Mutations in a minibinder against the FMN-binding protein MioC

The target is the FMN-binding protein MioC from Gammaproteobacteria.

Target sequence: MSSIQVIAGSMLGSSEYVAEAAADVLETAGHDVQLHLKPVFDELPVEGQIWLICTSTSGTGELPDNIKTFAENVDDTNKDLSTLKFAIIGLGDSSYVDSYCHGALIMETLLLSKNSQQIVDKFLIDARETDSEAEDKAEDWVQENIGKF

Starting minibinder sequence: SNPIVQALLQEMRDLYAEVEDPEVRQMVEQKIREVQELEKKSVKKAIILALNFLVDLRAYVRHQRKLRQ

A model of the two together, with the target as the first chain:
């Protein structure tokens, strides 16, 4: 049983649906889960935590607006994040490789730069893959990797 | 204007027709204008801007369709 903070980044709620679905699987598995649709870094616990970040990409390769300040505060913090564990789900469209899931890449790069521990390779959900809903793909991925949480 | 940009703008307009929430409608309208203006400076950046927004807009409209069922 872990303490997990699920964080959503998107302009229109696309990552919120994914984050909610992932959180439900983690809760059903017996974890303590808290969902953050408007994350405030100073209000998130770090010690003994796993952060699951679900984010799309905005602009020409930027973080969605709702998590820009959060990411800036993580970058600027004097807190030691080296014991923080994390995982990432990215949403994107593979039609244009240059920007594909850059929001997820930004967050991955940021947390690795803080020496945080990535517990599983990032999972990228491609909007071109229409065989199932993004929420269902996220649920399946969390279930497949449940032992990592 | 560039045919890829026009195709992406057309998809944004098609999805916009299904949006009922006034705040979301305004956001889509503004993004259409931003893509058009950015195309004047860089076709590549305009394509990226539109495509990144379409990831969110497509998901939003799919969710709205489910709620109406």
């Amino acid at each position: 049983m872990s303490s997990i903070q699920v964080i959503a980044g998107s302009m229109l709620g696309s990552s919120e649906y994914v984050a909610e679905a992932a959180a439900d699987v983690l809760e059903t598995a017996g974890h303590d889960v808290q969902l953050h649709l408007k994350p405030v870094f100073d209000e998130l616990p770090v010690e003994g935590q796993i952060w699951l970040i679900c984010t799309s990409t905005s602009g020409t390769g930027e973080l969605p607006d709702n998590i820009k300040t959060f990411a800036e505060n993580v970058d600027d913090t004097n807190k030691d994040l080296s014991t923080l564990k994390f995982a990432i789900i990215g949403l994107g469209d593979s039609s244009y490789v240059d920007s594909y899931c850059h929001g997820a890449l930004i967050m991955e790069t940021l947390l690795l730069s803080k020496n945080s521990q990535q517990i599983v390779d990032k999972f990228l959900i491609d909007a071109r893959e229409t065989d199932s809903e993004a929420e269902d793909k996220a649920e399946d991925w969390v279930q497949e990797n449940i032992g990592k949480f | 204007s560039n045919p890829i940009v026009q195709a992406l703008l057309q998809e944004m307009r098609d999805l916009y027709a299904e949006v009922e929430d006034p705040e979301v409608r305004q956001m889509v309208e503004q993004k259409i204008r931003e893509v058009q203006e950015l195309e004047k400076k860089s076709v590549k950046k305009a394509i990226i801007l539109a495509l990144n927004f379409l990831v969110d807009l497509r998901a939003y409209v799919r969710h709205q369709r489910k709620l109406r069922q």

All structures and all effects of mutations described here are computed predictions, not measurements.

1. The L49M/H63E mutant's affinity for the target is estimated to be close to that of the starting design. Both positions lie on binder helix 3. Leu49 rests against target Gly59, and the longer methionine also reaches Thr60, while position 63 meets target Tyr17 as either histidine or glutamate. Binder Arg62 loses its salt bridge to target Glu133. Small effects may cancel here, and the starting sequence remains the working design.

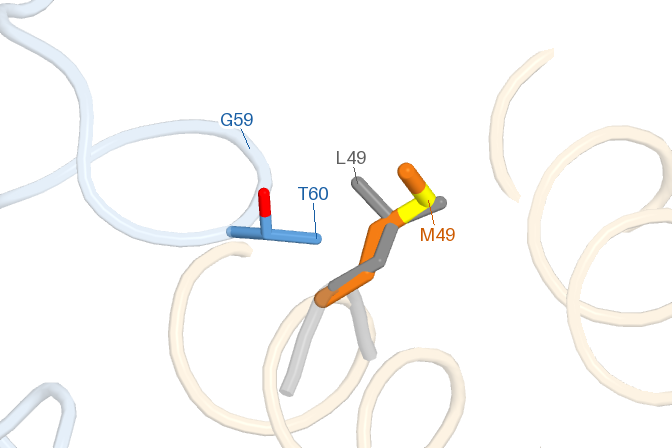
L49M beside target Gly59 and Thr60, with the old side chain in gray, the new one in orange and target residues in blue. These views use one predicted model apiece and draw its polar contacts as dashes; only those that persist from model to model count as bonds in the text.

2. For D56A, the predicted effect on binding is neutral. Binder Asp56, on helix 3, touches target Leu12 and hydrogen bonds to target Ser14 and Ser56. Alanine gives up those bonds and lies against target Met11 and Leu12. The aspartate's bonds may do little more than repay the cost of taking its charge out of water. The mutation is not kept.

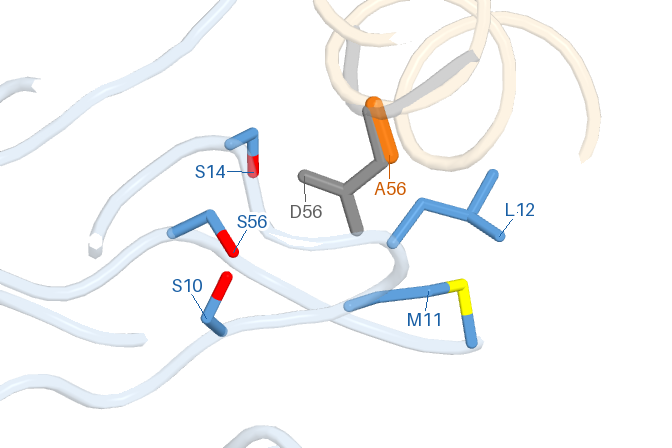
D56A with target Ser10, Met11, Leu12, Ser14 and Ser56.

3. Given D56G, binding is expected to be about the same. With no side chain, binder position 56 only grazes target Leu12 and Ser14, while binder Ala59 gains a contact with target Tyr17. This again suggests that the aspartate makes little net contribution. The working design stays as it is.

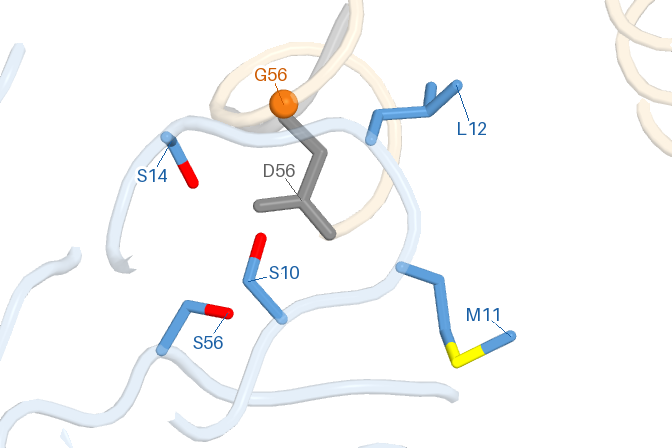
D56G with target Ser10, Met11, Leu12, Ser14 and Ser56.

4. V24Y is predicted to be neutral for binding. On binder helix 2, valine and tyrosine both lean on target Leu12. In the mutant, binder Met27, Phe53 and Asp56 also engage target Met11, but the added contacts bring no clear benefit, and Val24 stays.

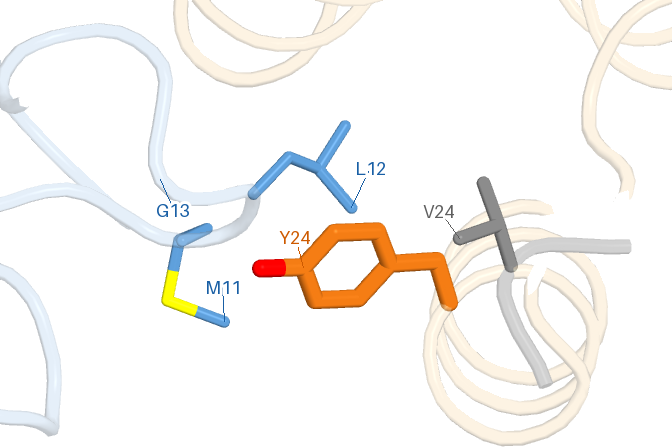
V24Y near target Met11, Leu12 and Gly13.

5. The L51H mutant's affinity is estimated to be close to that of the working design. Binder Leu51, on helix 3, lies against target Ser95 and Tyr96. The mutant, with its more polar histidine, cannot be placed reliably on the target, so this is weak evidence that the position tolerates polarity. Leucine is retained.

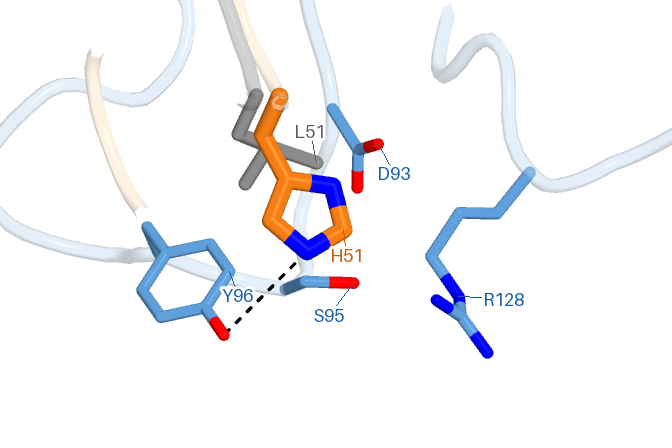
L51H with target Asp93, Ser95, Tyr96 and Arg128.

6. For K45N, the computed effect on binding is neutral. Lysine and asparagine at this helix 3 position both only brush target Thr60, so the binder probably has little to lose from a shorter, uncharged side chain here. The mutation is not carried forward.

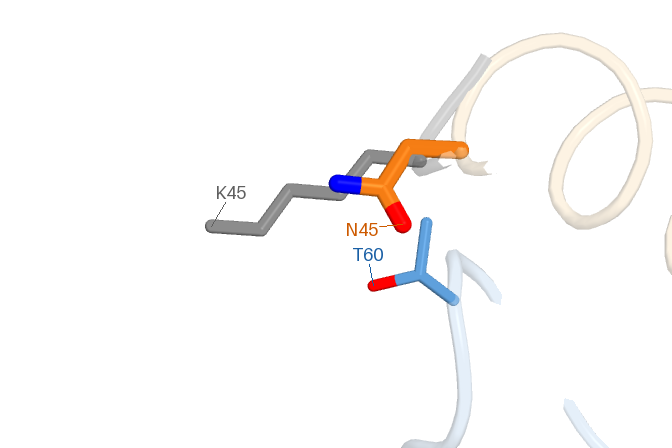
K45N near target Thr60.

7. Given R62F, binding is expected to be essentially unaltered. Binder Arg62, toward the end of helix 3, forms a salt bridge with target Glu133, whereas the phenylalanine finds no stable partner in this mutant. The bridge seems to be worth little, as is common for ion pairs that compete with water. The working design is unchanged.

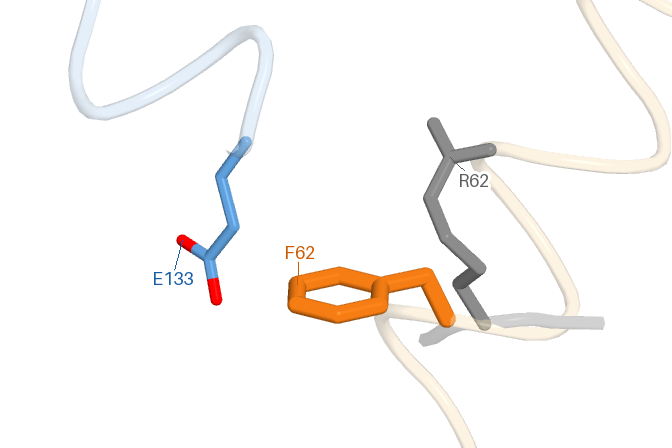
R62F near target Glu133.

8. N52L is predicted to be unfavorable for binding. Binder Asn52, on helix 3, sits against target Thr57 and hydrogen bonds to the backbone of target Gly59. Leucine is similar in size, but its side chain cannot make that bond, and the mutant has no dependable modelled position. A reasonable inference is that this target loop needs a polar partner for its backbone. Asn52 stays.

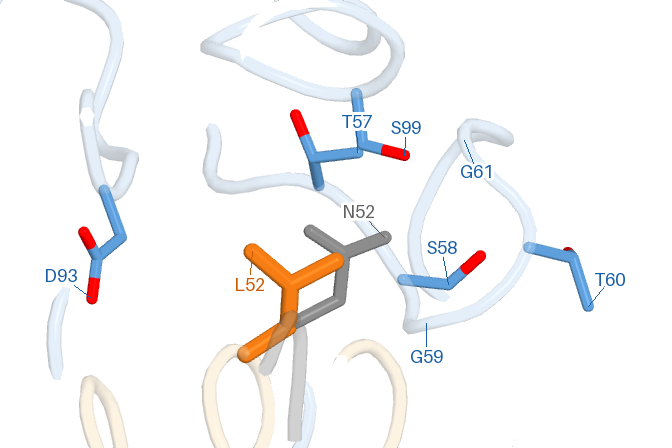
N52L with the target loop from Thr57 to Gly61, along with Asp93 and Ser99.

9. The D56L/A59Y mutant's affinity is estimated to be lower than that of the working design. On binder helix 3, leucine removes the carboxylate that bonds to target Ser14 and Ser56, and tyrosine puts a large ring where Ala59 fits against target Ser14. Crowding and unpaired polar groups are both plausible causes, but the mutant's placement is uncertain and neither mutation is tested alone. Both are dropped.

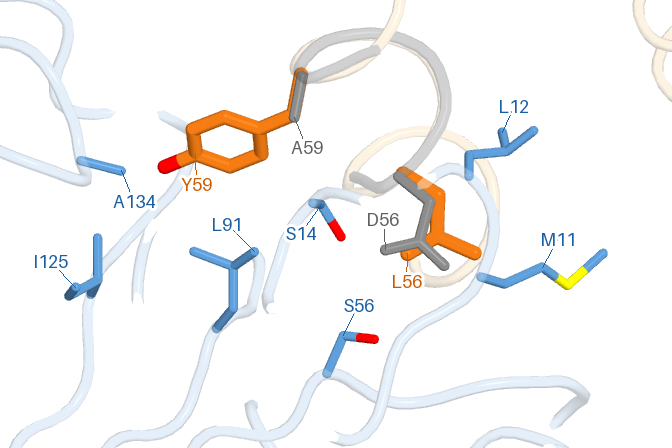
D56L/A59Y with target residues including Met11, Leu12, Ser14, Ser56 and Leu91.

10. For D56E, the predicted effect on binding is strongly favorable. Binder Glu56 keeps the hydrogen bonds to target Ser14 and Ser56, adds others to the backbone of target Met11, Leu12 and Ser14, and nestles against Ser10, Met11 and Leu12. The extra methylene apparently carries the carboxylate far enough into this loop to use its backbone NH groups, which are good partners for an anion. That would explain why the shorter aspartate does no better than alanine or glycine. This mutant becomes the working design.

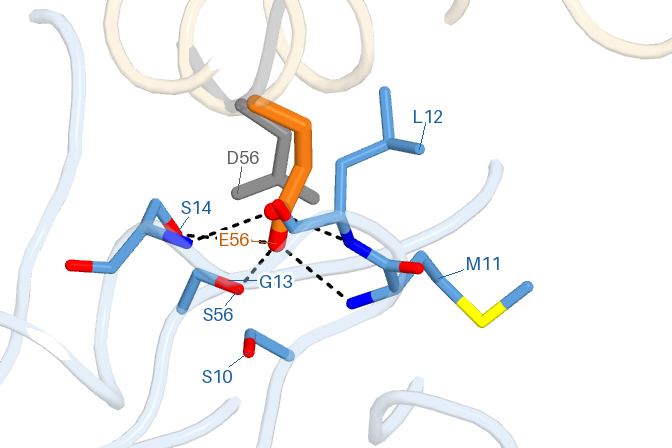
D56E with target Ser10 through Ser14 and Ser56.

11. Given E56Q, binding is expected to be greatly diminished. Glutamine has the reach of binder Glu56, but it is uncharged and replaces an accepting oxygen with a donating NH2 group. No trustworthy bound arrangement emerges for the mutant. The comparison suggests that the target site around Met11, Leu12 and Ser14 needs the charge as well as the length, and Glu56 is retained.

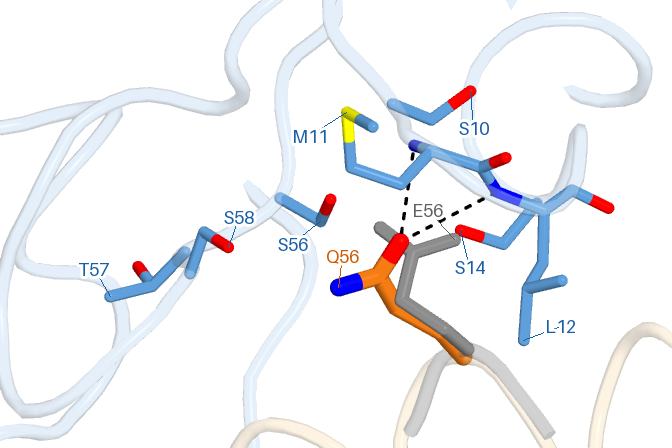
E56Q with target residues including Met11, Leu12, Ser14 and Ser56.

12. R62Q is predicted to be neutral for binding. In the working design, binder Arg62 forms salt bridges with target Glu133 and Glu135. Glutamine replaces them with a hydrogen bond to Glu133, so a positive charge again appears dispensable here. The mutation is not adopted.

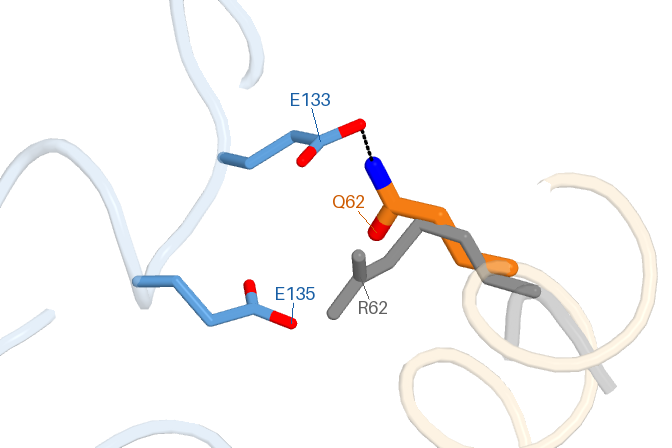
R62Q near target Glu133 and Glu135.

13. The E56K/R62H mutant's affinity is estimated to be far lower than that of the working design. Lysine brings a positive charge to target backbone groups that donate hydrogen bonds to binder Glu56, and histidine replaces the arginine paired with target Glu133 and Glu135. The single mutants make E56K the likelier cause, but this pair does not separate the two, and its contacts cannot be modelled with confidence. Neither is kept.

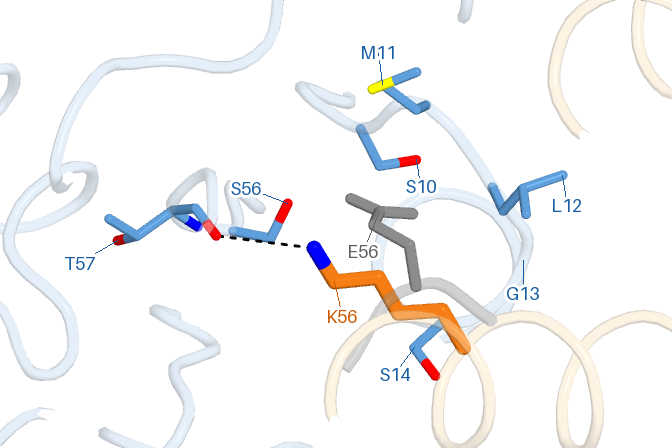
E56K with target Ser10 through Ser14, Ser56 and Thr57.

14. For M27Y, the computed effect on binding is neutral. Binder Met27, on helix 2, touches target Leu12. Tyrosine covers target Met11 as well, but binder Val24 loses its contact with Leu12, so the ring may simply trade one nonpolar contact for another. The working design does not change.

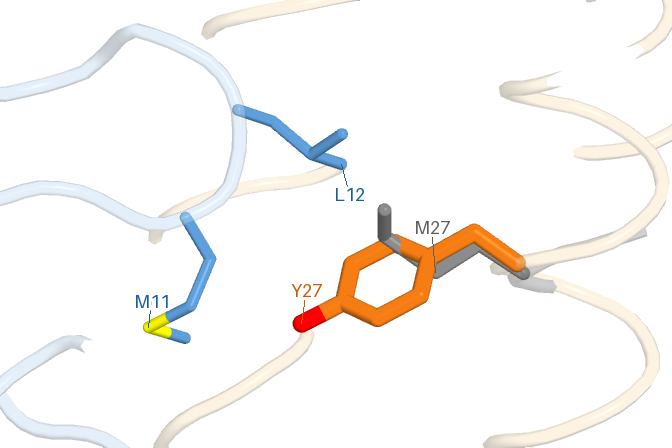
M27Y beside target Met11 and Leu12.

15. Given R62F, now in a binder carrying Glu56, binding is expected to improve. The salt bridges to target Glu133 and Glu135 are lost, and the ring settles against target Thr130 and Asp131. One helical turn away, binder Arg58 gains hydrogen bonds to the backbone of target Ala127 and Arg128. The same mutation found no stable contact in mutant 7, so perhaps Glu56 seats the helix in a way that lets the ring use this loop. A neutral result in one background need not hold in another. R62F joins the working design.

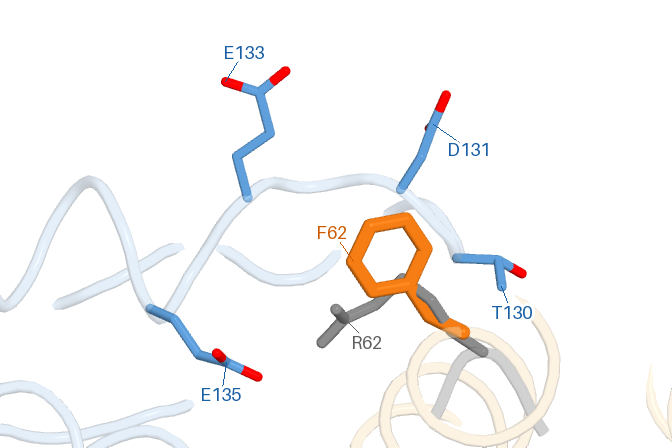
R62F with target Thr130, Asp131, Glu133 and Glu135.

16. V28T is predicted to be unfavorable for binding. Neither side chain at this position on binder helix 2 makes lasting contact with the target, so direct contacts do not explain the result. Elsewhere, binder Arg58 loses its bonds to the backbone of target Ala127 and Arg128, and binder Leu51 leaves target Asp93. The polar hydroxyl may disturb packing between the binder's own helices. Val28 stays.

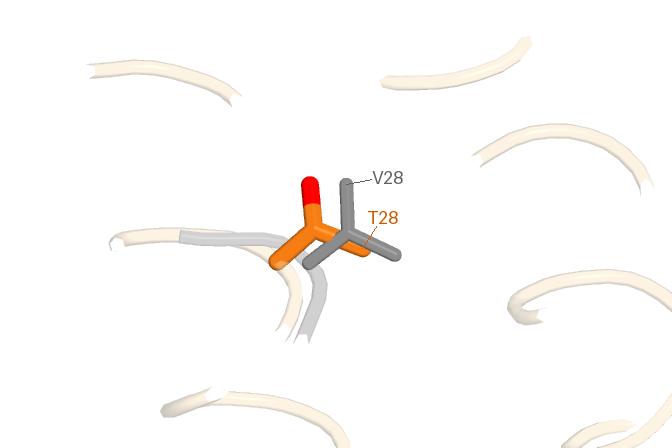
V28T, with no target residue close enough to be drawn.

17. The M27L/K44I mutant's affinity is estimated to be higher than that of the working design. On binder helix 2, Leu27 contacts target Met11 as well as Leu12, and binder Lys31 and Phe53 also close in on Met11. On helix 3, Ile44 gives up the lysine's salt bridge to target Asp98 and its contact with target Tyr96, which binder Ile4 now touches. Better burial of Met11 is a plausible explanation, though neither mutation can be credited alone. Both are kept.

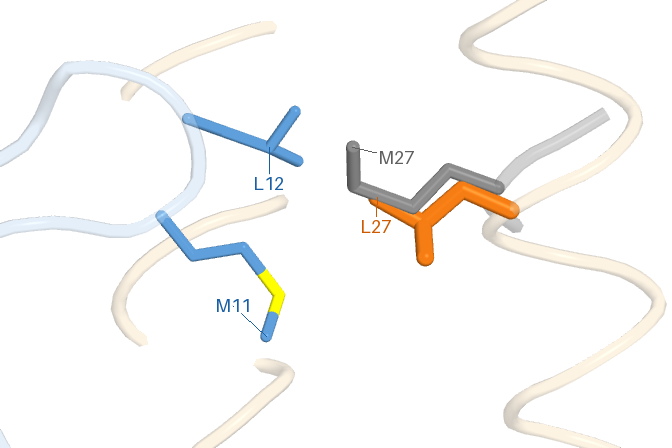
M27L beside target Met11 and Leu12.

The best design overall carries M27L/K44I/D56E/R62F. It is predicted to bind far better than the starting design, and its interface is modelled with confidence.

Final sequence: SNPIVQALLQEMRDLYAEVEDPEVRQLVEQKIREVQELEKKSVIKAIILALNFLVELRAYVFHQRKLRQ

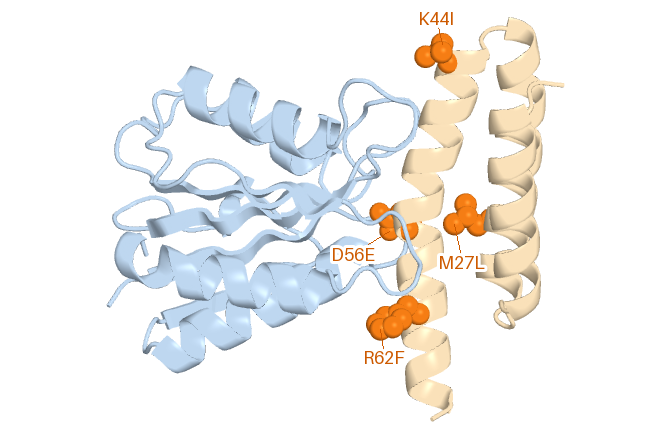
The whole final complex, with the target in pale blue, the binder in pale orange and the side chains that differ from the start as orange spheres.

Against MioC, the predictions favor above all a glutamate at binder position 56, with the length and charge to hydrogen bond into the target backbone from Met11 to Ser14. With that in place, they favor phenylalanine at binder position 62 against target Thr130 and Asp131, alongside binder Arg58, which pairs with target Asp93 and bonds to the backbone of Ala127 and Arg128. They also favor keeping binder Asn52 as a polar partner for the backbone of target Gly59.

Around these positions, the favored design covers the target's Met11 and Leu12 patch with binder Val24, Leu27, Phe53 and Tyr60, with Leu27 supported only in combination with Ile44. The predictions argue against a short, uncharged or positive side chain at binder position 56, leucine at 52, the Leu56 and Tyr59 pair, and threonine at 28. They give little reason to preserve the salt bridges made by binder positions 44 and 62.